Client: The target is an alpha/beta fold hydrolase from Nocardia farcinica.

Target sequence: SLGGWIAIELALRGRASSVCALSPAGFWNPGGHGQTAAVRKLRRLGALTRATHRVQPLVFCSATIRRLAMRDIACHADRLTPAQALTAATDLVECAATEDLLATDEYISAVPDLPCPITLAWSGADAILPPEVNGRIARERLPQARFEILPGVGHVPMIDDPELVAATILATTGTAVPGPHRA

Starting minibinder sequence: MSLMERLLELVLRKAKDNAEKNPDPLDLKSLKEDDGVRVYPLKTPDGPSHYALSSGWPAFFAVVRL

Computed backbone of the complex, before any changes:
């Protein structure tokens, strides 16, 4: 999401020599469906999180409640411990960068020639930034980036398949030294 | 100043401060979670120049080589 957008922008400014971005934010038309749908879902999740804050330590003891409450960001949030789920919910509402992201009119423009290797590793079950919407825009804007679908994982793929995420990162780190647009 | 310019400056400053304050780039204890953006140096086969970037989640959303 935002971290992936930051990493891509670092690369575009010549401040990075390689990037592996996981379902990055910023691939939308400002005010378009790909942005407003994502913003609406994150605002609903934030509102639910704030409304239930005082009862979360108790209700997050239920694996079923964790899976249901976080289903837009993970397929298997039941795999989080209650403490991890509470931390994730707290981070969502207390992250100042999230508020700025929800209000932005900024986006990633088309870049035909990449200054370094960029891999776009897109979660196949991403309900916040769907690959068919935002992933399609990313492929159009960064045609030289490696685009791959991570099967069976939601917006936060580390929750659903941390081994797949680790393998993806290691594969892209090993291929970073030559420029990807030259190979 | 645009949102992205502020965030880029923040990430670059956190990476520089971590390197100067602690020459071991794998020492996560020196990172602070301000503004909701987290910068984690990674121990990778390519050495200490890789960083995981997180936007306030318990995990990261990018690995970047600076």
């Amino acid at each position: 999401s935002l971290g992936g957008w930051i990493a891509i922008e670092l690369a575009l400014r010549g401040r990075a020599s390689s990037v592996c971005a996981l379902s990055p934010a910023g691939f939308w038309n400002p005010g378009g469906h790909g942005q407003t749908a994502a913003v609406r879902k994150l605002r609903r999740l934030g509102a639910l999180t704030r409304a239930t804050h005082r009862v979360q330590p108790l209700v997050f003891c239920s694996a079923t409640i964790r899976r249901l409450a976080m289903r837009d960001i993970a397929c298997h949030a039941d795999r989080l411990t209650p403490a991890q789920a509470l931390t994730a919910a707290t981070d969502l509402v207390e992250c100042a960068a999230t508020e700025d992201l929800l209000a932005t009119d900024e986006y990633i423009s088309a870049v035909p020639d990449l200054p370094c290797p960029i891999t776009l590793a897109w979660s196949g079950a991403d309900a916040i930034l769907p690959p068919e919407v935002n992933g399609r825009i990313a492929r159009e804007r960064l045609p030289q980036a490696r685009f791959e679908i991570l099967p069976g994982v939601g917006h936060v793929p580390m929750i659903d398949d941390p081994e797949l995420v680790a393998a993806t990162i290691l594969a892209t780190t090993g291929t970073a030294v030559p420029g990807p647009h030259r190979a | 100043m645009s949102l992205m310019e502020r965030l880029l400056e923040l990430v670059l400053r956190k990476a520089k401060d971590n390197a100067e304050k602690n020459p071991d780039p794998l020492d996560l204890k020196s990172l602070k979670e301000d503004d909701g953006v987290r910068v984690y140096p990674l121990k990778t086969p390519d050495g200490p120049s890789h960083y995981a970037l997180s936007s306030g989640w318990p995990a990261f959303f990018a690995v970047v080589r600076l």

Consultant: All structures and binding outcomes here are computed predictions, not laboratory measurements.

Client: The first candidate is D46S/L66F, in the binder's loops. Asp46 has no stable contact, and Leu66 grazes target Leu10, Arg15 and Ala16. Does it gain binding?

Consultant: No, predicted binding is about the same. Ser46 makes no lasting contact and Phe66 only brushes target Arg15, so neither seems to add much. The starting design remains the parent sequence.

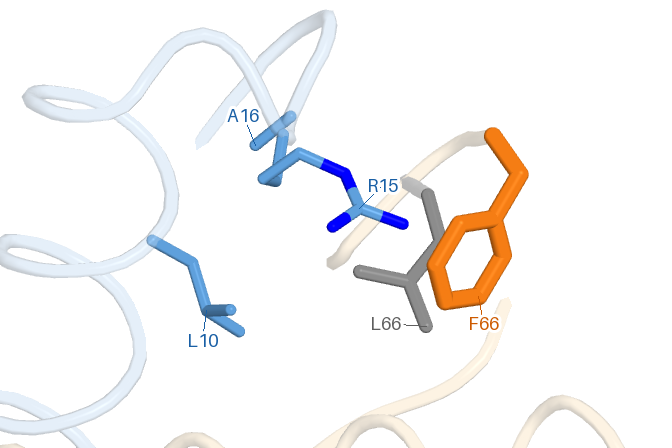
L66F near target Leu10, Arg15 and Ala16, with the old side chain gray, the new one orange and target residues blue. In every panel, a dashed line is a polar contact in that particular model; the text goes by what most predictions agree on, which may be fewer bonds.

Client: Binder Leu8, in the first helix, rests against target Ile6, Glu9, Leu10 and Arg13. Would L8V leave binding unaffected?

Consultant: No, predicted binding rises. Val8 gives up target Ile6 but keeps the other partners, suggesting that a shorter side chain fits this target helix more comfortably. L8V is carried forward.

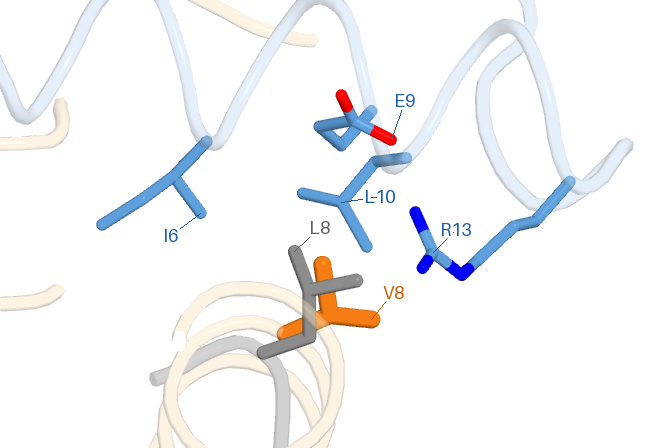
L8V beside target Ile6, Glu9, Leu10 and Arg13.

Client: In the binder's first helix, Leu3 touches target Asp100 and has a backbone hydrogen bond to Glu106. In its third strand, Phe61 pairs backbones with target Leu22. Which way does L3F/F61S shift affinity?

Consultant: Upward, in the prediction. Those contacts persist, while Phe3 also reaches target Leu2, Leu101 and Thr104, and Ser61 hydrogen-bonds to the backbone of target Gly3. The ring's wider nonpolar coverage or the new polar bond could be responsible. Both substitutions are kept.

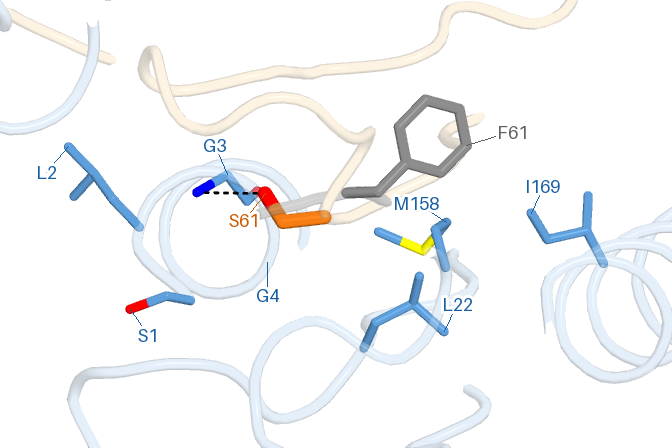
F61S with target Ser1, Gly3 and Leu22.

Client: Binder Met4, in the first helix, lies against target Trp5, Ile6 and Glu9, with a backbone hydrogen bond to Glu106. How would M4I change the interaction?

Consultant: It is expected to weaken it. Ile4 loses target Ile6, and binder Val8 loses target Glu9 and Arg13, though some contacts form elsewhere. Branched isoleucine probably cannot match methionine's flexible reach. Met4 stays.

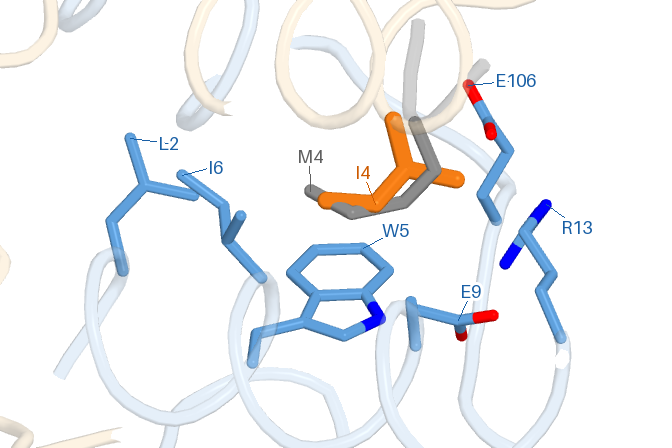
M4I among target Trp5, Ile6, Glu9 and Glu106.

Client: Glu33, in the binder's second helix, sits near the similarly charged target Asp91. Ala62, in its third strand, skims target Gly3, Gly4, Ala7, Cys20 and Ala21. Does E33H/A62W reduce the binder's hold?

Consultant: Yes, the modelled hold is greatly reduced. His33 touches target Ala88 and hydrogen-bonds to Asp91, and Trp62 meets target Val19, Cys20 and Ile169. However, binder Val8 and Leu53 lose contacts, so the bulky ring may pry the interface apart. Neither substitution is kept.

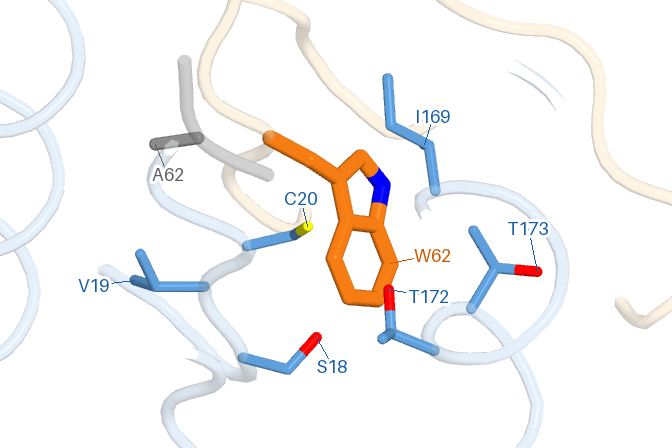
A62W near target Val19, Cys20 and Ile169, with the old binder overlaid on the new pose.

Client: Leu7, in the binder's first helix, contacts target Leu2 and Ile6. Its loop residue Trp57 contacts target Ile73, Ala88 and Leu92. Is L7E/W57F a gain-of-binding candidate?

Consultant: Yes, it gains predicted binding. Glu7 retains only target Ile6, while Phe57 settles against target Gln84, Thr87 and Ala88, with a backbone hydrogen bond to Asp91. The smaller ring may seat the loop better, but the effects cannot be separated. Both enter the parent sequence.

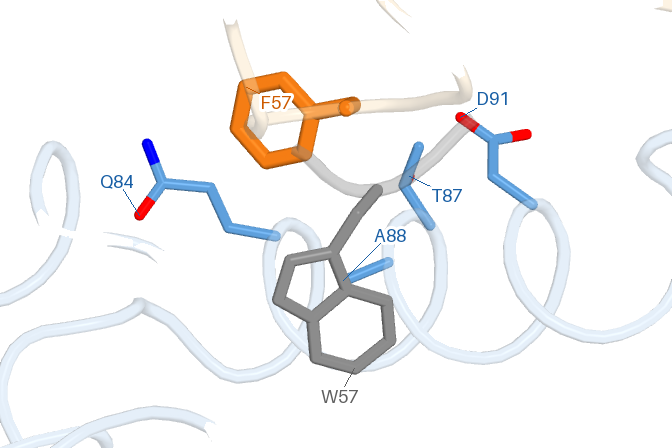
W57F with target Gln84, Thr87, Ala88 and Asp91, the old binder overlaid on the new pose.

Client: Binder Met4 still meets target Trp5, Ile6, Glu9 and Glu106, and the binder's terminal Leu66 now touches target Ala16. Would M4S/L66Y leave binding unchanged?

Consultant: No, predicted binding drops steeply, and the candidate is set aside. No reliable bound arrangement emerges, so new contacts cannot be described. Losing methionine's nonpolar reach is a plausible cause, though tyrosine may contribute.

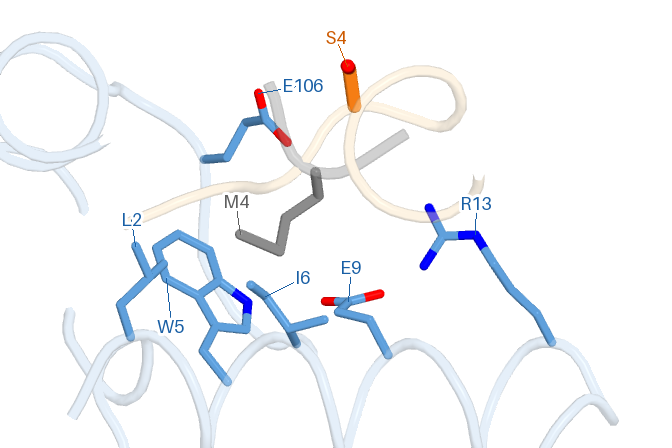
M4S near target Trp5, Ile6 and Glu9, with the variant placed on the earlier design's pose.

Client: Binder Ala62 sits lightly against target Gly3, Gly4, Ala7, Cys20 and Ala21. In which direction does A62V alone move affinity?

Consultant: Sharply downward, by the prediction. Val62 presses against target Cys20 and Ala21, but binder Val8, Phe57 and Pro58 lose target Glu9, Thr87 and Ile159, respectively. There seems to be little room beyond a methyl group, consistent with the tryptophan candidate. Ala62 stays.

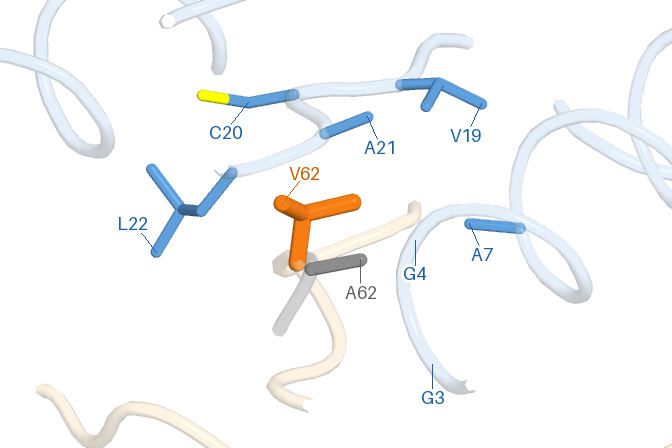
A62V among target Gly3, Gly4, Cys20 and Ala21.

Client: Binder Ser61 now touches target Gly3 and hydrogen-bonds to the backbones of Ser1 and Leu22, while binder Leu66 meets target Ala16. What would S61A/L66F do to the interaction?

Consultant: It is predicted to weaken it greatly. The binder shifts, with Ala61 losing those bonds and just brushing target Cys20, and Phe66 grazing target Arg15. Since L66F appeared in a neutral candidate, position 61 is the likelier cause. Neither is adopted.

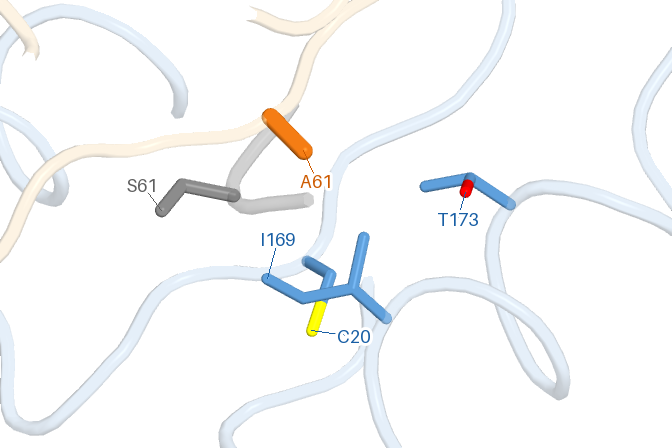
S61A near target Cys20, Ile169 and Thr173, with the old binder overlaid on the new pose.

Client: Leu53, in the binder's second strand, covers target Gly3, Ile6 and Ala7, near binder Ala62's light contacts. Does L53I/A62P loosen the hold?

Consultant: Yes, the computed hold is much weaker. Ile53 keeps the same partners and Pro62 meets target Gly3, Gly4 and Leu22, but binder Phe57 loses target Thr87 and its bond to Asp91. Proline, rigid and lacking an amide hydrogen, may distort the strand. Both are dropped.

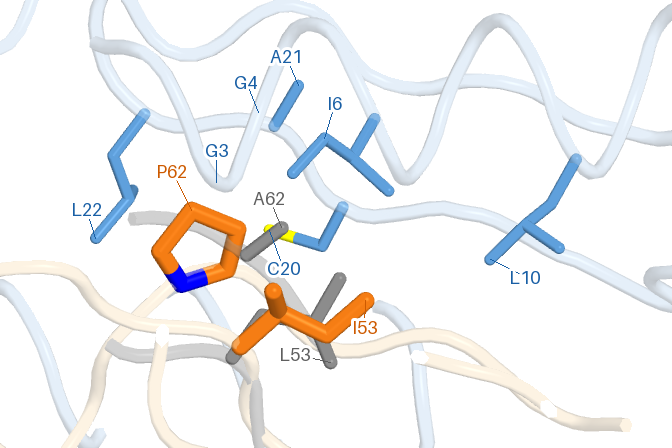
L53I/A62P with target Gly3, Gly4, Ile6 and Leu22.

Client: Binder Thr44, in a loop, has no persistent target contact. Should T44L count as a gain in binding?

Consultant: No, it is neutral in the prediction and is not kept. Leu44 only skims target Ile169, Leu170 and Thr173, probably burying too little surface to matter.

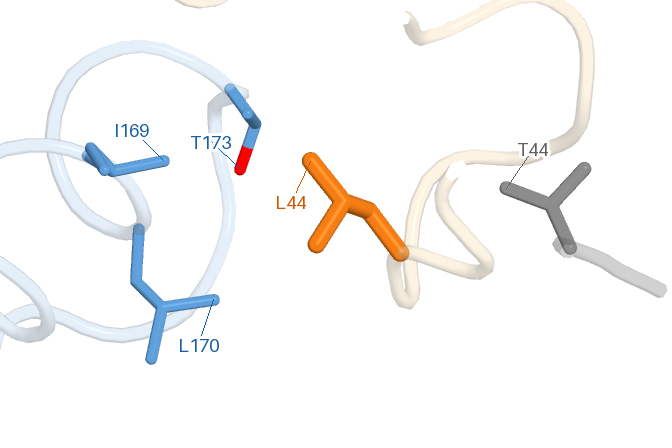
T44L near target Ile169, Leu170 and Thr173, with the old binder overlaid on the new pose.

Client: Binder Val8 contacts target Glu9, Leu10 and Arg13. Val63, in the binder's third strand, pairs backbones with target Cys20 and touches Ile169. Is binding unaffected by V8L/V63A?

Consultant: No, modelled binding falls a long way. Leu8 regains target Ile6, but the binder shifts and Ala63 loses both the pairing and target Ile169. Restoring leucine undoes an earlier gain, and alanine may be too small to anchor the strand. Both valines stay.

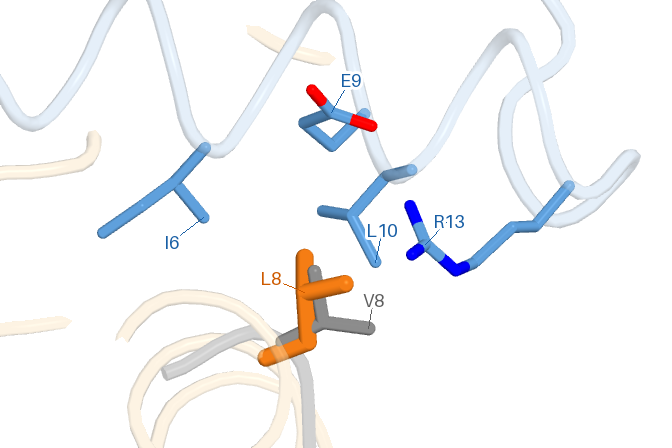
V8L beside target Ile6, Glu9, Leu10 and Arg13.

Client: Binder Met4 lies against target Trp5, Ile6 and Glu9, and binder Phe60, in a loop, touches target Met158. Where does M4P/F60W send affinity?

Consultant: Far downward, according to the prediction. Pro4 loses target Ile6, neighboring Phe3 loses its backbone bond to target Glu106, and Trp60 moves to target Ile169. This fits a need for methionine's reach, although tryptophan may share the blame. The parent sequence stands.

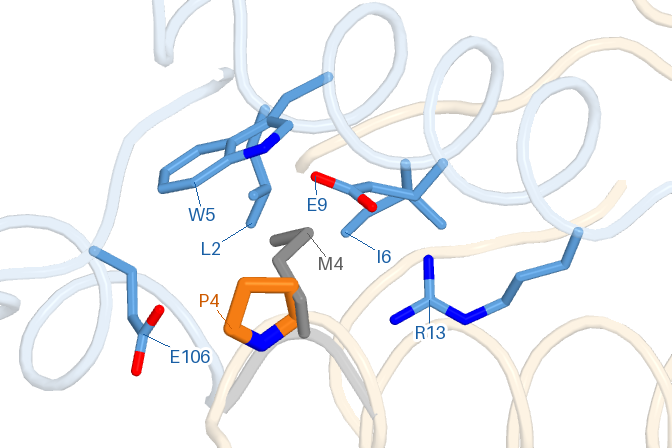
M4P among target Trp5, Ile6, Glu9 and Glu106.

Client: Arg6, in the binder's first helix, forms a salt bridge with target Asp100, as Arg38 in its first strand does with target Asp91. How would R6E/R38I alter the interaction?

Consultant: It is expected to weaken it severely. Glu6 puts negative charge beside target Asp100, and Ile38 finds no steady partner. Losing both bridges while adding repulsion probably explains it, so the arginines remain.

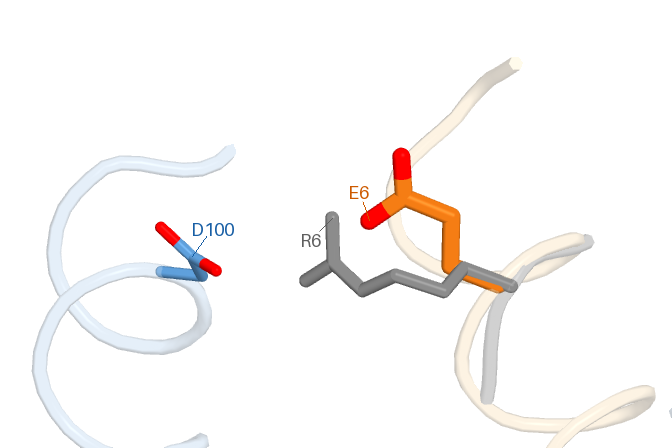
R6E beside target Asp100.

Client: Binder Ser61 touches target Gly3 and bonds to Ser1 and Leu22. Does S61V alone reduce the hold?

Consultant: Yes, the predicted hold is far weaker. The binder moves, and Val61 loses those bonds, only grazing target Cys20, Ala21 and Ile169. Alanine behaved similarly, so serine's hydroxyl may help seat the strand, although the original phenylalanine managed backbone pairing without one. Ser61 stays.

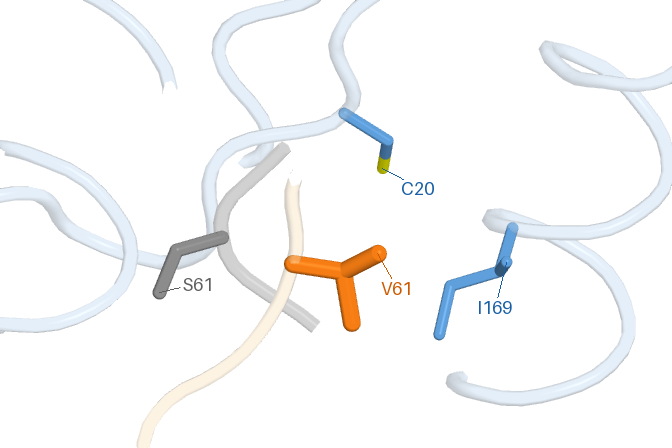
S61V near target Cys20 and Ile169, with the old binder overlaid on the new pose.

Client: R6P replaces only the binder arginine that bridges to target Asp100. Is that a gain-of-binding candidate?

Consultant: No, it loses predicted binding and is discarded. Pro6 has no stable contact, and although binder Glu5 gains a salt bridge with target Arg13, that apparently does not compensate. Proline may also strain the helix.

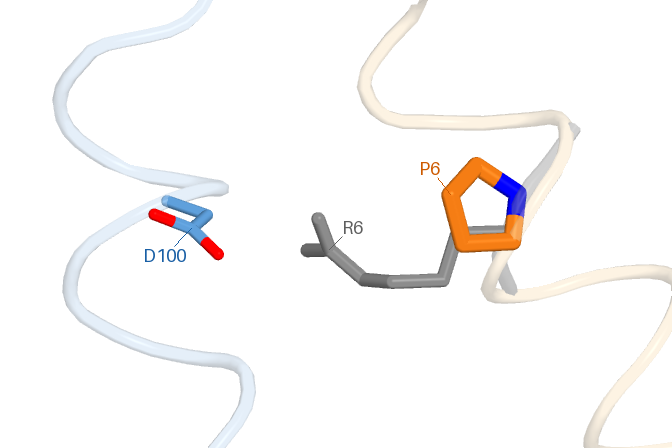
R6P beside target Asp100.

Client: The binder's own Glu9, in its first helix, brushes target Arg15, while binder Val63 pairs with target Cys20 and touches Ile169. Would E9R/V63T leave binding as it is?

Consultant: No, computed binding drops greatly. Arg9 has no lasting partner, and Thr63 keeps valine's contacts. A hydroxyl beside nonpolar target Ile169, or positive charge near target Arg15, may be costly, but the contacts do not explain so large a fall. Neither is retained.

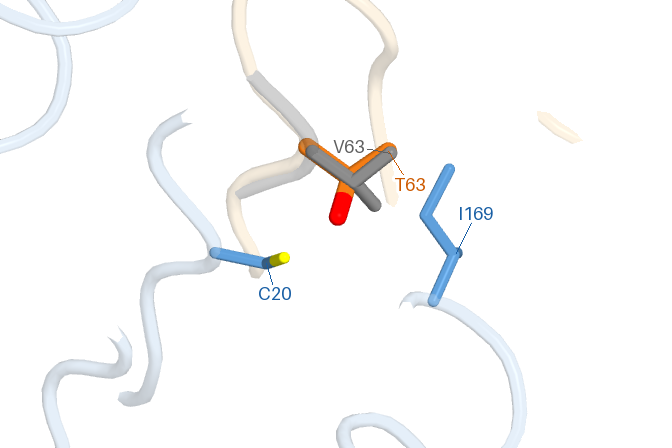
V63T with target Cys20 and Ile169.

Client: Glu5, in the binder's first helix, grazes target Arg13, and Ser30, in its second, has no steady contact. Which way does E5D/S30Y move affinity?

Consultant: Upward; predicted affinity rises, and both are kept. Asp5 forms a salt bridge with target Arg13, while Tyr30 makes no stable contact. The bridge may help, but Glu5 formed one in weaker candidates too, and an indirect effect of tyrosine cannot be excluded.

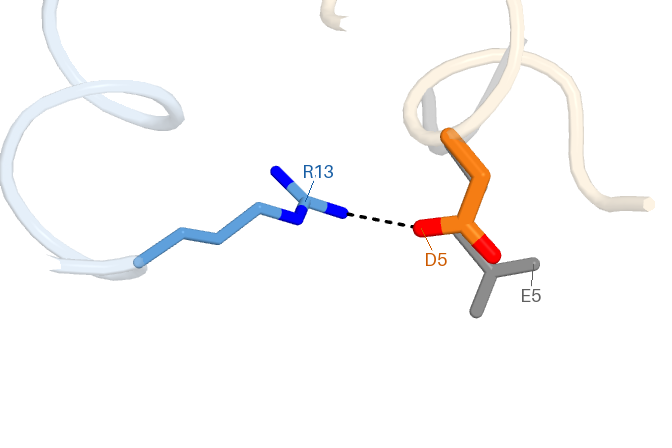
E5D beside target Arg13.

Client: Which design is best overall?

Consultant: The one carrying L3F/E5D/L7E/L8V/S30Y/W57F/F61S. It is predicted to bind far better than the start, with a confidently modelled interface.

Its sequence is: MSFMDREVELVLRKAKDNAEKNPDPLDLKYLKEDDGVRVYPLKTPDGPSHYALSSGFPAFSAVVRL

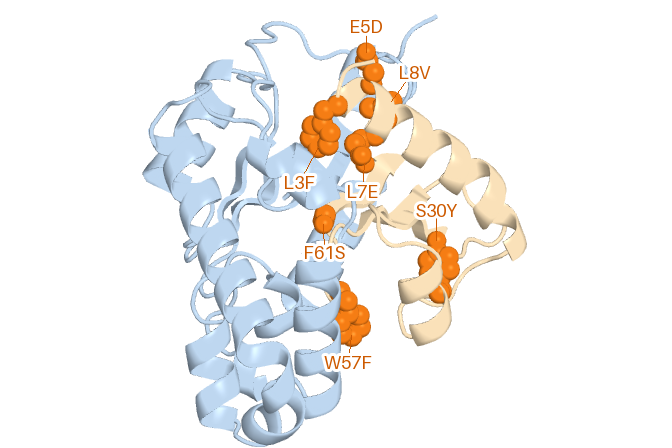
The whole final complex, with the target pale blue, the binder pale orange and side chains that differ from the start as orange spheres.

Client: What does this target want from a binder?

Consultant: The predictions favor a first helix with carefully sized nonpolar side chains: aromatic Phe3 against target Leu2 and Leu101, flexible Met4 reaching target Trp5 and Ile6, and compact Val8 at target Leu10. Complementary charges accompany them, with binder Asp5, Arg6 and Arg38 facing target Arg13, Asp100 and Asp91, respectively.

They also favor a binder strand that pairs backbones along target Ser17 to Leu22, carrying small polar Ser61, tiny Ala62 and nonpolar Val63, with loop residue Phe57 against the target helix around Ala88. Support is firmest at binder positions 4, 6, 8, 61 and 62, where substitutions appear alone.

The predictions argue against replacing binder Met4 or Ser61, enlarging Ala62, removing the salt bridges, or putting proline in the contacting helix or strand. Extra contact at one position tends not to pay when it displaces the rest of the interface.